The target is the uncharacterized protein AF_2093 from Archaeoglobus fulgidus.

Target sequence: MDVEIVEELSKMLAGRKAVTEEEIRRKAIRCALKIMGARLVGIDAELIEDVTCSLIDCPITLKSLHFSEKVKIGDVLFYHPHVIKPEKEDFEQAYFEYKQSKKFLDAFDIMREVTDRFFEGYEAEGRYMRKYTKDGRNYYAFFSTIDDTFEDVDIHLRMVDEVDGDYVVIVPTENELNPFLKFFKQYSEDAKRAGLKIWVVNPDEKTIDPFIGYPKDFRLLKGFKN

Starting antibody Fv, with its heavy and light chains each numbered sequentially: VH: EVQLVESGGGLVKPGGSLRLSCAASGFTFKVYWMSWVRQAPGKGLEWVGRIKTKEDGGTTDYAAPVKGRFTISRDDSKNTLYLQMNSLKTEDTAVYYCTRSYDFSKGYPLDYWGQGTLVTVSS VL: DIVMTQSPDSLAVSLGERATINCKSSQSVLWSLDERNYLAWYQQKPGQPPKLLMWWASELEEGVPDRFSGSGSGAEFTLTISSLQAEDVAIYYCQQYYSTYTFGGGTKVEIK

Computed backbone of the complex, before any changes:
Amino acid sequence: MDVEIVEELSKMLAGRKAVTEEEIRRKAIRCALKIMGARLVGIDAELIEDVTCSLIDCPITLKSLHFSEKVKIGDVLFYHPHVIKPEKEDFEQAYFEYKQSKKFLDAFDIMREVTDRFFEGYEAEGRYMRKYTKDGRNYYAFFSTIDDTFEDVDIHLRMVDEVDGDYVVIVPTENELNPFLKFFKQYSEDAKRAGLKIWVVNPDEKTIDPFIGYPKDFRLLKGFKN
Amino acid sequence: EVQLVESGGGLVKPGGSLRLSCAASGFTFKVYWMSWVRQAPGKGLEWVGRIKTKEDGGTTDYAAPVKGRFTISRDDSKNTLYLQMNSLKTEDTAVYYCTRSYDFSKGYPLDYWGQGTLVTVSS
Amino acid sequence: DIVMTQSPDSLAVSLGERATINCKSSQSVLWSLDERNYLAWYQQKPGQPPKLLMWWASELEEGVPDRFSGSGSGAEFTLTISSLQAEDVAIYYCQQYYSTYTFGGGTKVEIK
């Protein structure tokens, strides 16, 4: 469980001849959000491990991809399907995705730490979708990147209406502003209209700032630095 | 299809300057490291230098004979690699190739090459 | 710098016969972390730019005929053409990419 998530992840990775566990994990989180929505809060850590392992070790459905073969290059472990030999370009694609996935996974604990501090006094539950509760008020924080948020914007717009409370996507800073400018140009009006919030954590300075949307609770505004 | 097209070669006097360009197409230029390699007439291949991506810090490395005289730059908005050559010497006479690599593991081969542009340094 | 030394400087081989080119590096180009040799081979035909033939000492680039093979590890490497064809007349370069890039001096292959 969940067979639906594994099948969706297999569709997302269709045609790929090389991947990394890091890419599988990052994309499993995105597929889990798509399939489960807010229900992800209660079970997301163990579910993501199970889904990731099912693509590498033991497929749970006939429609699952199975990346059973290993190739180590440098300090990175690549996986590929049996009898399919990846070419140089397949490793290039897998490594590009690995770098994006590693950046997200490395920043995740810091983003959660900073977000927990922002919601000091709230009860927190969940890992990749983290629910903050105080006095009957809920905030659902989903941790992602701005590039993945751009790709998943329709899912995030749906989540605004699905959760019982406020929904915010937490993303780390990037080395360049272009991904944020691209999102702003294409989706800022839709996001504002729908009430989708996107906040940015600087992992080095451990600050959080609004990119799109402010909390309704005025008392939380003091939690933003700079 | 990956294509690399060099331009800007020509005849120049010793002590002069010249700027080479390499127009790239058929791939996502901004995610690749780029190199210049030269070949003096009738001689072997010599790596000149490399520029990393902006994501990797945009830093450059140069071979000893050209360090301090040559500057590699890139314009990702134009998919173009540049080589600024200053204080040219007769031993810089060569065909200059644009070639690409990738930020991968310890290192990555030079997998695509342009046709080259000839630089002749003669008094 | 890692110095790459090729031998012979030129080689004349009868059509359909085996050609063997040697490459030696001044330091090992085997990275213990992944157990891979960071060595490439290039072919340069007259009037053309170099073309990548293989990487990691023995992995053929796409489209390269299977008569080309690479062997060796650490500091000594061999490029073999099992049955020389007319289109294989070229200069062959080995290259390390373990620490920046250096090329061997090249080996010219001709038909005897």

All structures and outcomes here are computed predictions, and none has been tested by experiment.

The first design combines heavy Val31→Trp in CDR-H1 with light Trp31→His in CDR-L1. Carrying these swaps, the modelled complex appears far less stable than the starting one. Heavy Val31 originally rests against target Phe96, and light Trp31 against target Gly74. Afterward the antibody has no reliable placement. Crowding at one site or lost packing at the other could be responsible, but the two cannot be separated. The start remains the parent sequence.

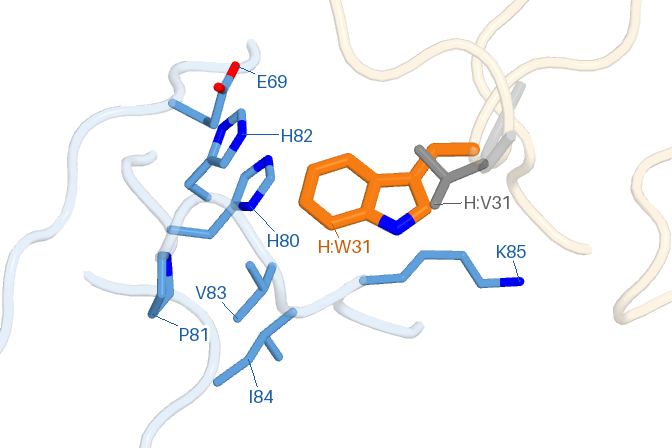
Heavy Val31→Trp near target residues His80 to Lys85, with the old binder laid onto the new pose, the old side chain gray, the new one orange and the target blue. Only one of the repeated predictions is pictured each time, with dashes for its possible hydrogen bonds; the text follows the consensus of the predictions, so the two can differ.

The second design makes one swap in CDR-L1, light Asp34→Gln. With it, the antibody is predicted to bind far less tightly. The aspartate lies against target Ile73 and Gly74 and hydrogen bonds to the backbone of that glycine, whereas the glutamine variant yields no trustworthy pose. A backbone partner has little freedom to adjust, so a longer, neutral side chain probably cannot reproduce the fit. The aspartate stays.

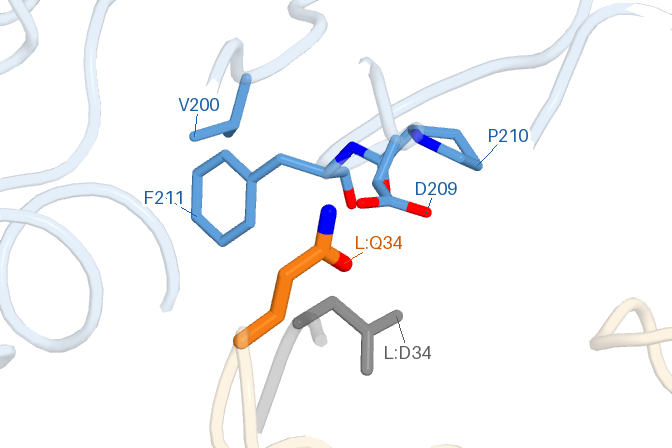
Light Asp34→Gln, with the old binder laid onto the new pose near target Val200, Asp209, Pro210 and Phe211.

The third design pairs heavy Glu55→Gln in CDR-H2 with light Glu59→Tyr in CDR-L2. The prediction is for better binding. Heavy position 55 gives up a salt bridge to target Lys103 and a hydrogen bond to target Asn175, and now only grazes target Glu176. Light position 59 trades its salt bridge with target Lys85 for packing against that lysine and target Phe91, plus a hydrogen bond to the backbone of target Pro86. Nearby, light Trp55 also reaches target Phe91. The added aromatic packing plausibly outweighs the lost ion pairs, although neither swap is tested alone. Both enter the parent sequence.

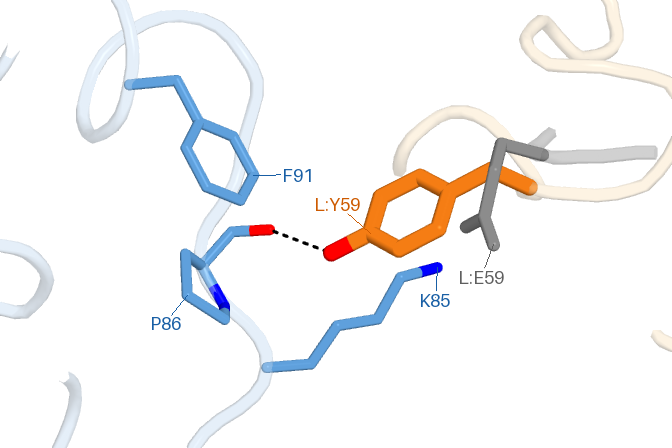
Light Glu59→Tyr beside target Lys85, Pro86 and Phe91.

The fourth design introduces light Glu62→His in CDR-L2. With histidine in place, the target is predicted to be engaged about as well as by the parent sequence. The glutamate sits against target Glu87, bringing like charges together. Histidine keeps the contact without the repulsion, but elsewhere the salt bridge from heavy Asp103 to target Lys99 disappears. Gains and losses may cancel, and the swap is not kept.

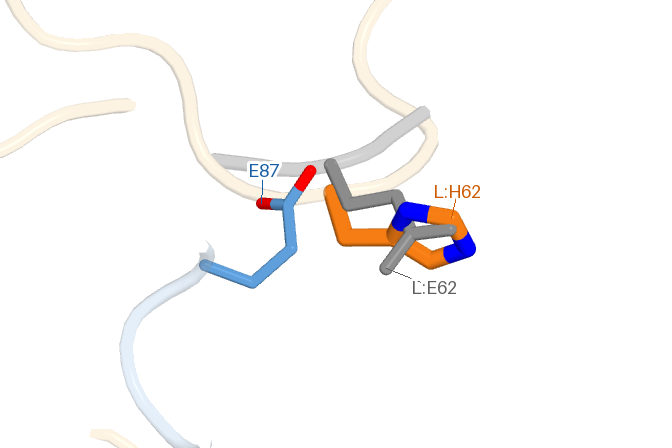
Light Glu62→His beside target Glu87.

The fifth design tries light Glu62→Tyr. Carrying tyrosine, the modelled complex appears less stable than that of the parent sequence. The ring also lies against target Glu87, but light Trp55 loses touch with target Phe91, and the backbone of light Leu60 loses its hydrogen bond to target Lys85. The bulky ring may disturb its neighbors, and removing the negative charge is evidently not enough. The parent sequence stands.

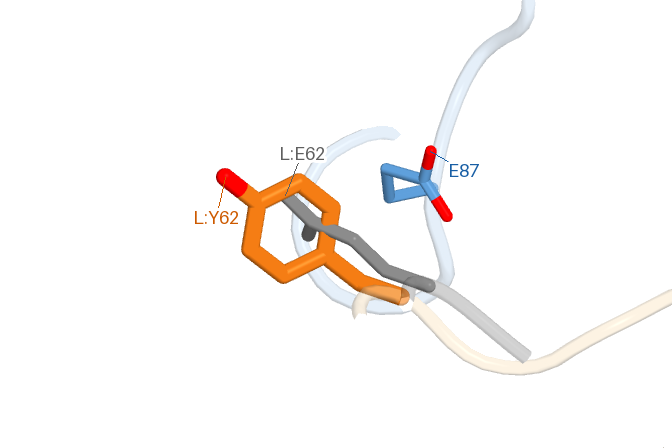
Light Glu62→Tyr beside target Glu87.

The sixth design tests light Glu62→Met. With methionine, the antibody is expected to bind about as tightly as the parent sequence. This flexible, neutral side chain preserves the contact with target Glu87. Heavy Ser105 gains a hydrogen bond to the backbone of target Gly74, while heavy Tyr102 and heavy Asp103 lose polar contacts. Relieving the repulsion again brings no net benefit, and the swap is set aside.

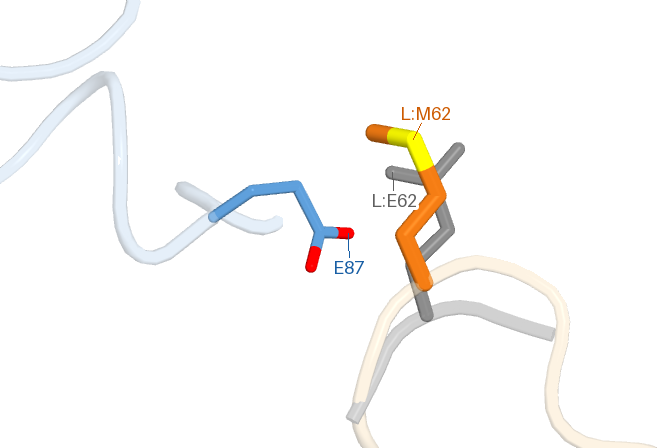
Light Glu62→Met beside target Glu87.

The seventh design makes the swap light Glu62→Lys. The computed verdict is better binding. Lysine also rests against target Glu87, and elsewhere heavy Arg100 loses its salt bridge to target Glu92. Of the replacements tried here, only lysine carries a full positive charge and only lysine helps. This suggests attraction to the acidic target surface, even though the model shows no salt bridge from it. Light Lys62 joins the parent sequence.

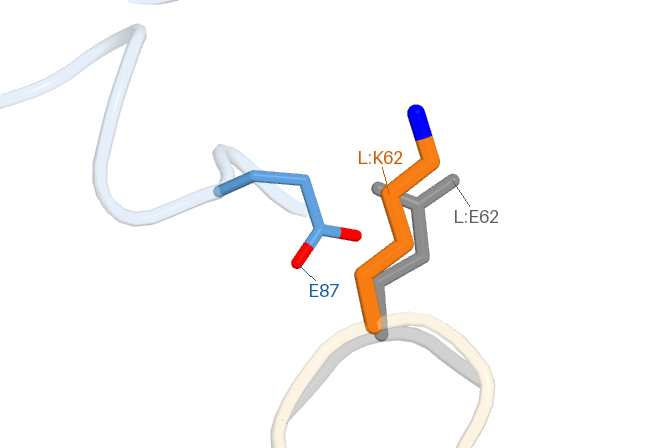
Light Glu62→Lys beside target Glu87.

The eighth design combines heavy Tyr108→Trp in CDR-H3, light Leu33→Trp in CDR-L1 and light Trp55→Tyr in the framework. With these in place, predicted engagement of the target is about the same. Heavy Trp108 retains the tyrosine's contacts with target Lys88 and Glu92, including the hydrogen bond to the latter, and adds target Phe91. Light Tyr55 loses that phenylalanine but bonds to the backbone of target Lys88. Light Trp33 keeps a backbone hydrogen bond to target Lys72 while losing its packing against target Gly74 and Asp75. The even result may conceal opposing effects, and none of the swaps is retained.

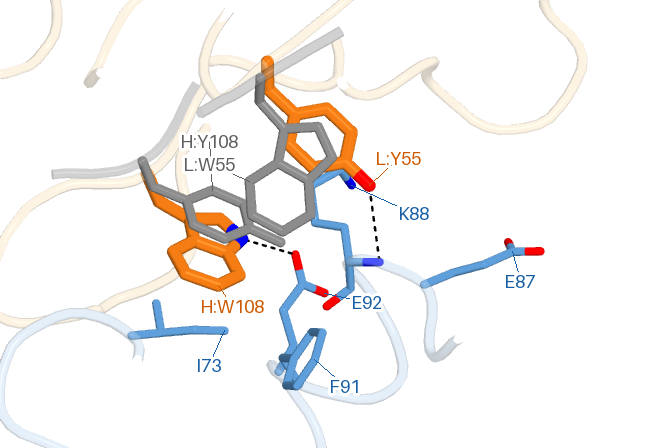
Heavy Tyr108→Trp and light Trp55→Tyr among target Ile73, Glu87, Lys88, Phe91 and Glu92.

The ninth design brings together light Asp34→Leu, light Arg36→Ile and light Trp55→His. Carrying them, the modelled complex appears far less stable, and no dependable pose emerges. In the parent sequence, light Asp34 and light Arg36 bond from CDR-L1 to the target backbone at Gly74 and Lys72, while light Trp55 covers target Lys88 and Phe91. Leucine and isoleucine side chains cannot form hydrogen bonds, and histidine offers less surface than tryptophan. Any of these changes could matter, and all are discarded.

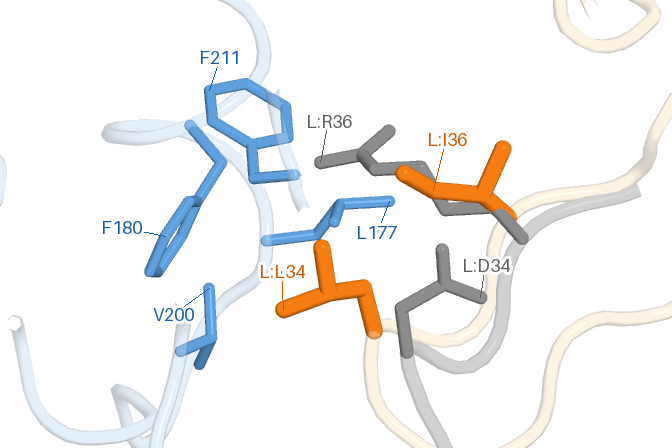
Light Asp34→Leu and light Arg36→Ile, with the old binder laid onto the new pose near target Leu177, Phe180, Val200 and Phe211.

The tenth design pairs heavy Tyr102→His with heavy Tyr108→Trp, both in CDR-H3. With these swaps, the antibody is predicted to bind less tightly. Histidine still lies against target Glu92 and Tyr95 but lacks the tyrosine's hydrogen bond to the backbone of that glutamate. The tryptophan adds contacts with target Ile73 and Phe91, while light Glu61 loses its salt bridge to target Lys88. The shorter reach of histidine is a plausible cause, though it is not isolated. The parent sequence is unchanged.

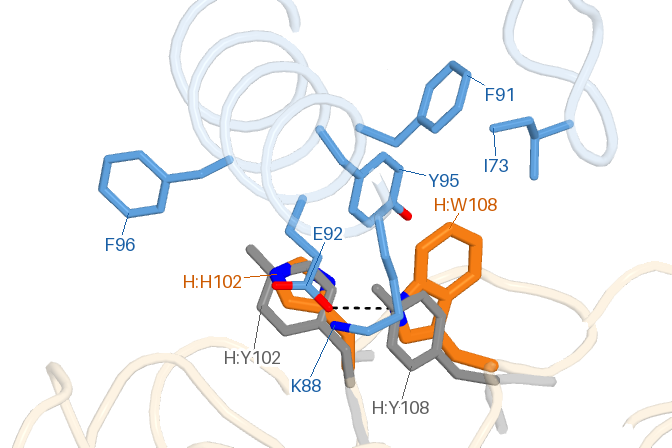
Heavy Tyr102→His and heavy Tyr108→Trp among target Ile73, Lys88, Phe91, Glu92 and Tyr95.

The eleventh design pairs heavy Asp103→Ser with heavy Tyr108→Trp, again in CDR-H3. The predicted result is better binding. Serine gives up the salt bridge to target Lys99 and only brushes that residue and target Tyr95. Tryptophan again extends to target Ile73 and Phe91 while preserving the hydrogen bond to target Glu92. Its broad ring and NH donor seem suited to this partly hydrophobic, partly acidic patch. However, it has now appeared in level, worse and better designs, so the credit belongs to the pair. Both swaps pass into the parent sequence.

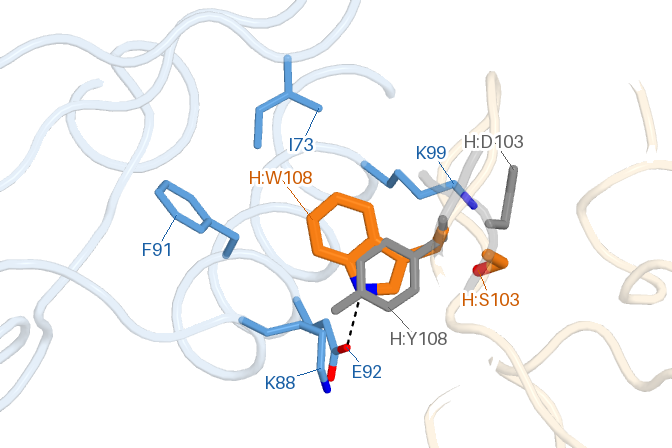
Heavy Asp103→Ser and heavy Tyr108→Trp among target Ile73, Lys88, Phe91, Glu92 and Lys99.

The twelfth design combines heavy Tyr102→His and heavy Trp108→Val with light Tyr38→Trp in CDR-L1. With these in place, the target is predicted to be engaged far worse, and the antibody cannot be placed with confidence. The two heavy-chain rings previously span target Ile73, Lys88, Phe91, Glu92 and Tyr95, whereas light Tyr38 only skims target Ile73 and Gly74. Shrinking both probably hollows out the interface, although the larger light-chain residue may also interfere. None is carried forward.

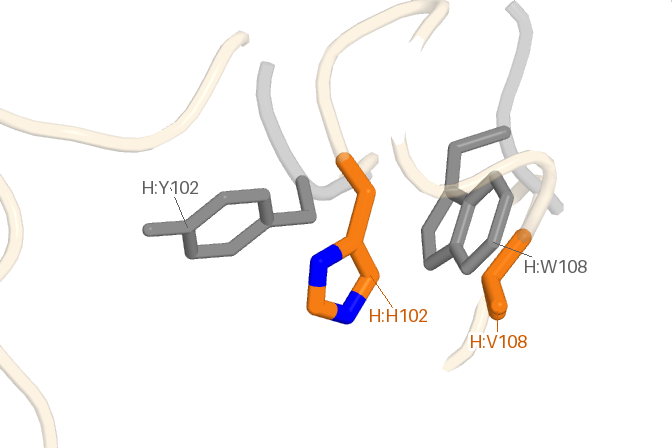
Heavy Tyr102→His and heavy Trp108→Val, with the old binder laid onto the new pose and no target residue near enough to draw.

The thirteenth design makes the single swap heavy Tyr102→Asn. Carrying asparagine, the modelled complex appears far less stable. The small amide scarcely reaches target Glu92, losing both the backbone hydrogen bond there and the packing against target Tyr95. The pose shifts, pulling heavy Phe104 off target Phe78 and heavy Trp108 off target Ile73. The tyrosine therefore seems to help seat the rest of CDR-H3, and it is retained.

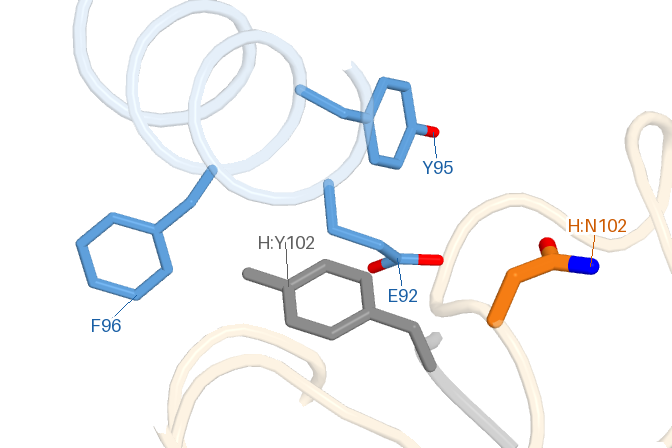
Heavy Tyr102→Asn beside target Glu92, Tyr95 and Phe96.

The fourteenth design pairs heavy Tyr102→Met with heavy Phe104→Met. With both, the antibody is expected to bind far less tightly. Heavy Met102 keeps the packing against target Glu92 and Tyr95 but loses the hydrogen bond. Heavy Met104 still meets target Ile73 and Tyr95 but no longer reaches target Phe78, Phe91 or Glu92. Flexible hydrophobic chains apparently cannot replace this pair of flat rings, though the share of each is unknown. Neither swap is kept.

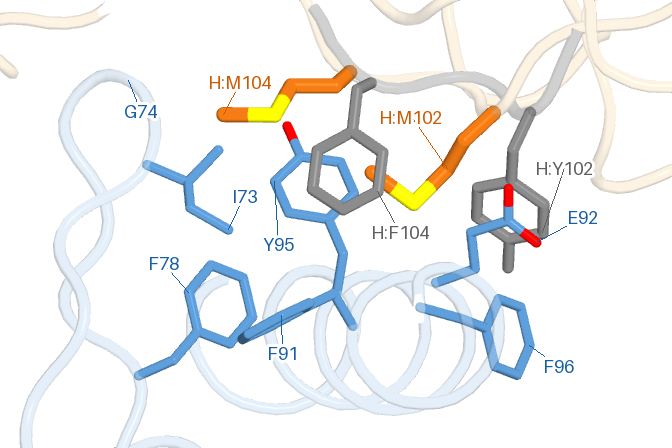
Heavy Tyr102→Met and heavy Phe104→Met among target Ile73, Phe78, Phe91, Glu92 and Tyr95.

The best overall is the eleventh design, which carries heavy Glu55→Gln, Asp103→Ser and Tyr108→Trp together with light Glu59→Tyr and Glu62→Lys. It is predicted to bind far better than the start, with moderate confidence in the modelled interface.

Final sequence: VH: EVQLVESGGGLVKPGGSLRLSCAASGFTFKVYWMSWVRQAPGKGLEWVGRIKTKQDGGTTDYAAPVKGRFTISRDDSKNTLYLQMNSLKTEDTAVYYCTRSYSFSKGWPLDYWGQGTLVTVSS VL: DIVMTQSPDSLAVSLGERATINCKSSQSVLWSLDERNYLAWYQQKPGQPPKLLMWWASYLEKGVPDRFSGSGSGAEFTLTISSLQAEDVAIYYCQQYYSTYTFGGGTKVEIK

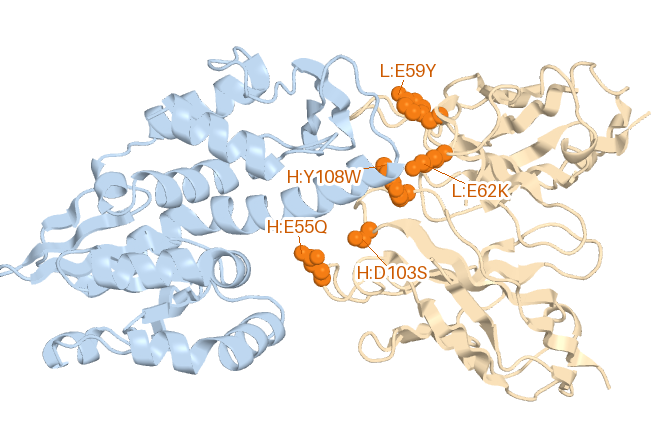
The whole final complex, with the target pale blue, the antibody pale orange and the side chains that differ from the start as orange spheres.

Against this target, the predictions favor an aromatic CDR-H3 covering target Ile73, Phe78 and the helix face from Lys88 to Tyr95. Heavy Tyr102 supplies a ring and a hydrogen bond to the target backbone, heavy Phe104 supplies broad hydrophobic packing, and heavy Trp108 is favored when accompanied by heavy Ser103. Beside them, light Trp55 adds aromatic surface, while the short, acidic light Asp34 and the hydrogen bond donor light Arg36 hold the target backbone at Gly74 and Lys72.

At the rim, the predictions favor light Tyr59 against target Lys85, tested together with heavy Gln55, and a positive charge at light position 62, although that lysine makes no direct contact in the final model. Heavy Asp111 and light Glu61 keep salt bridges to target Lys88, but some other ion pairs can be traded away. The changes to avoid are shrinking the CDR-H3 rings or exchanging them for flexible chains, lengthening light Asp34 to glutamine, stripping the polar side chains from CDR-L1, and placing tyrosine at light position 62.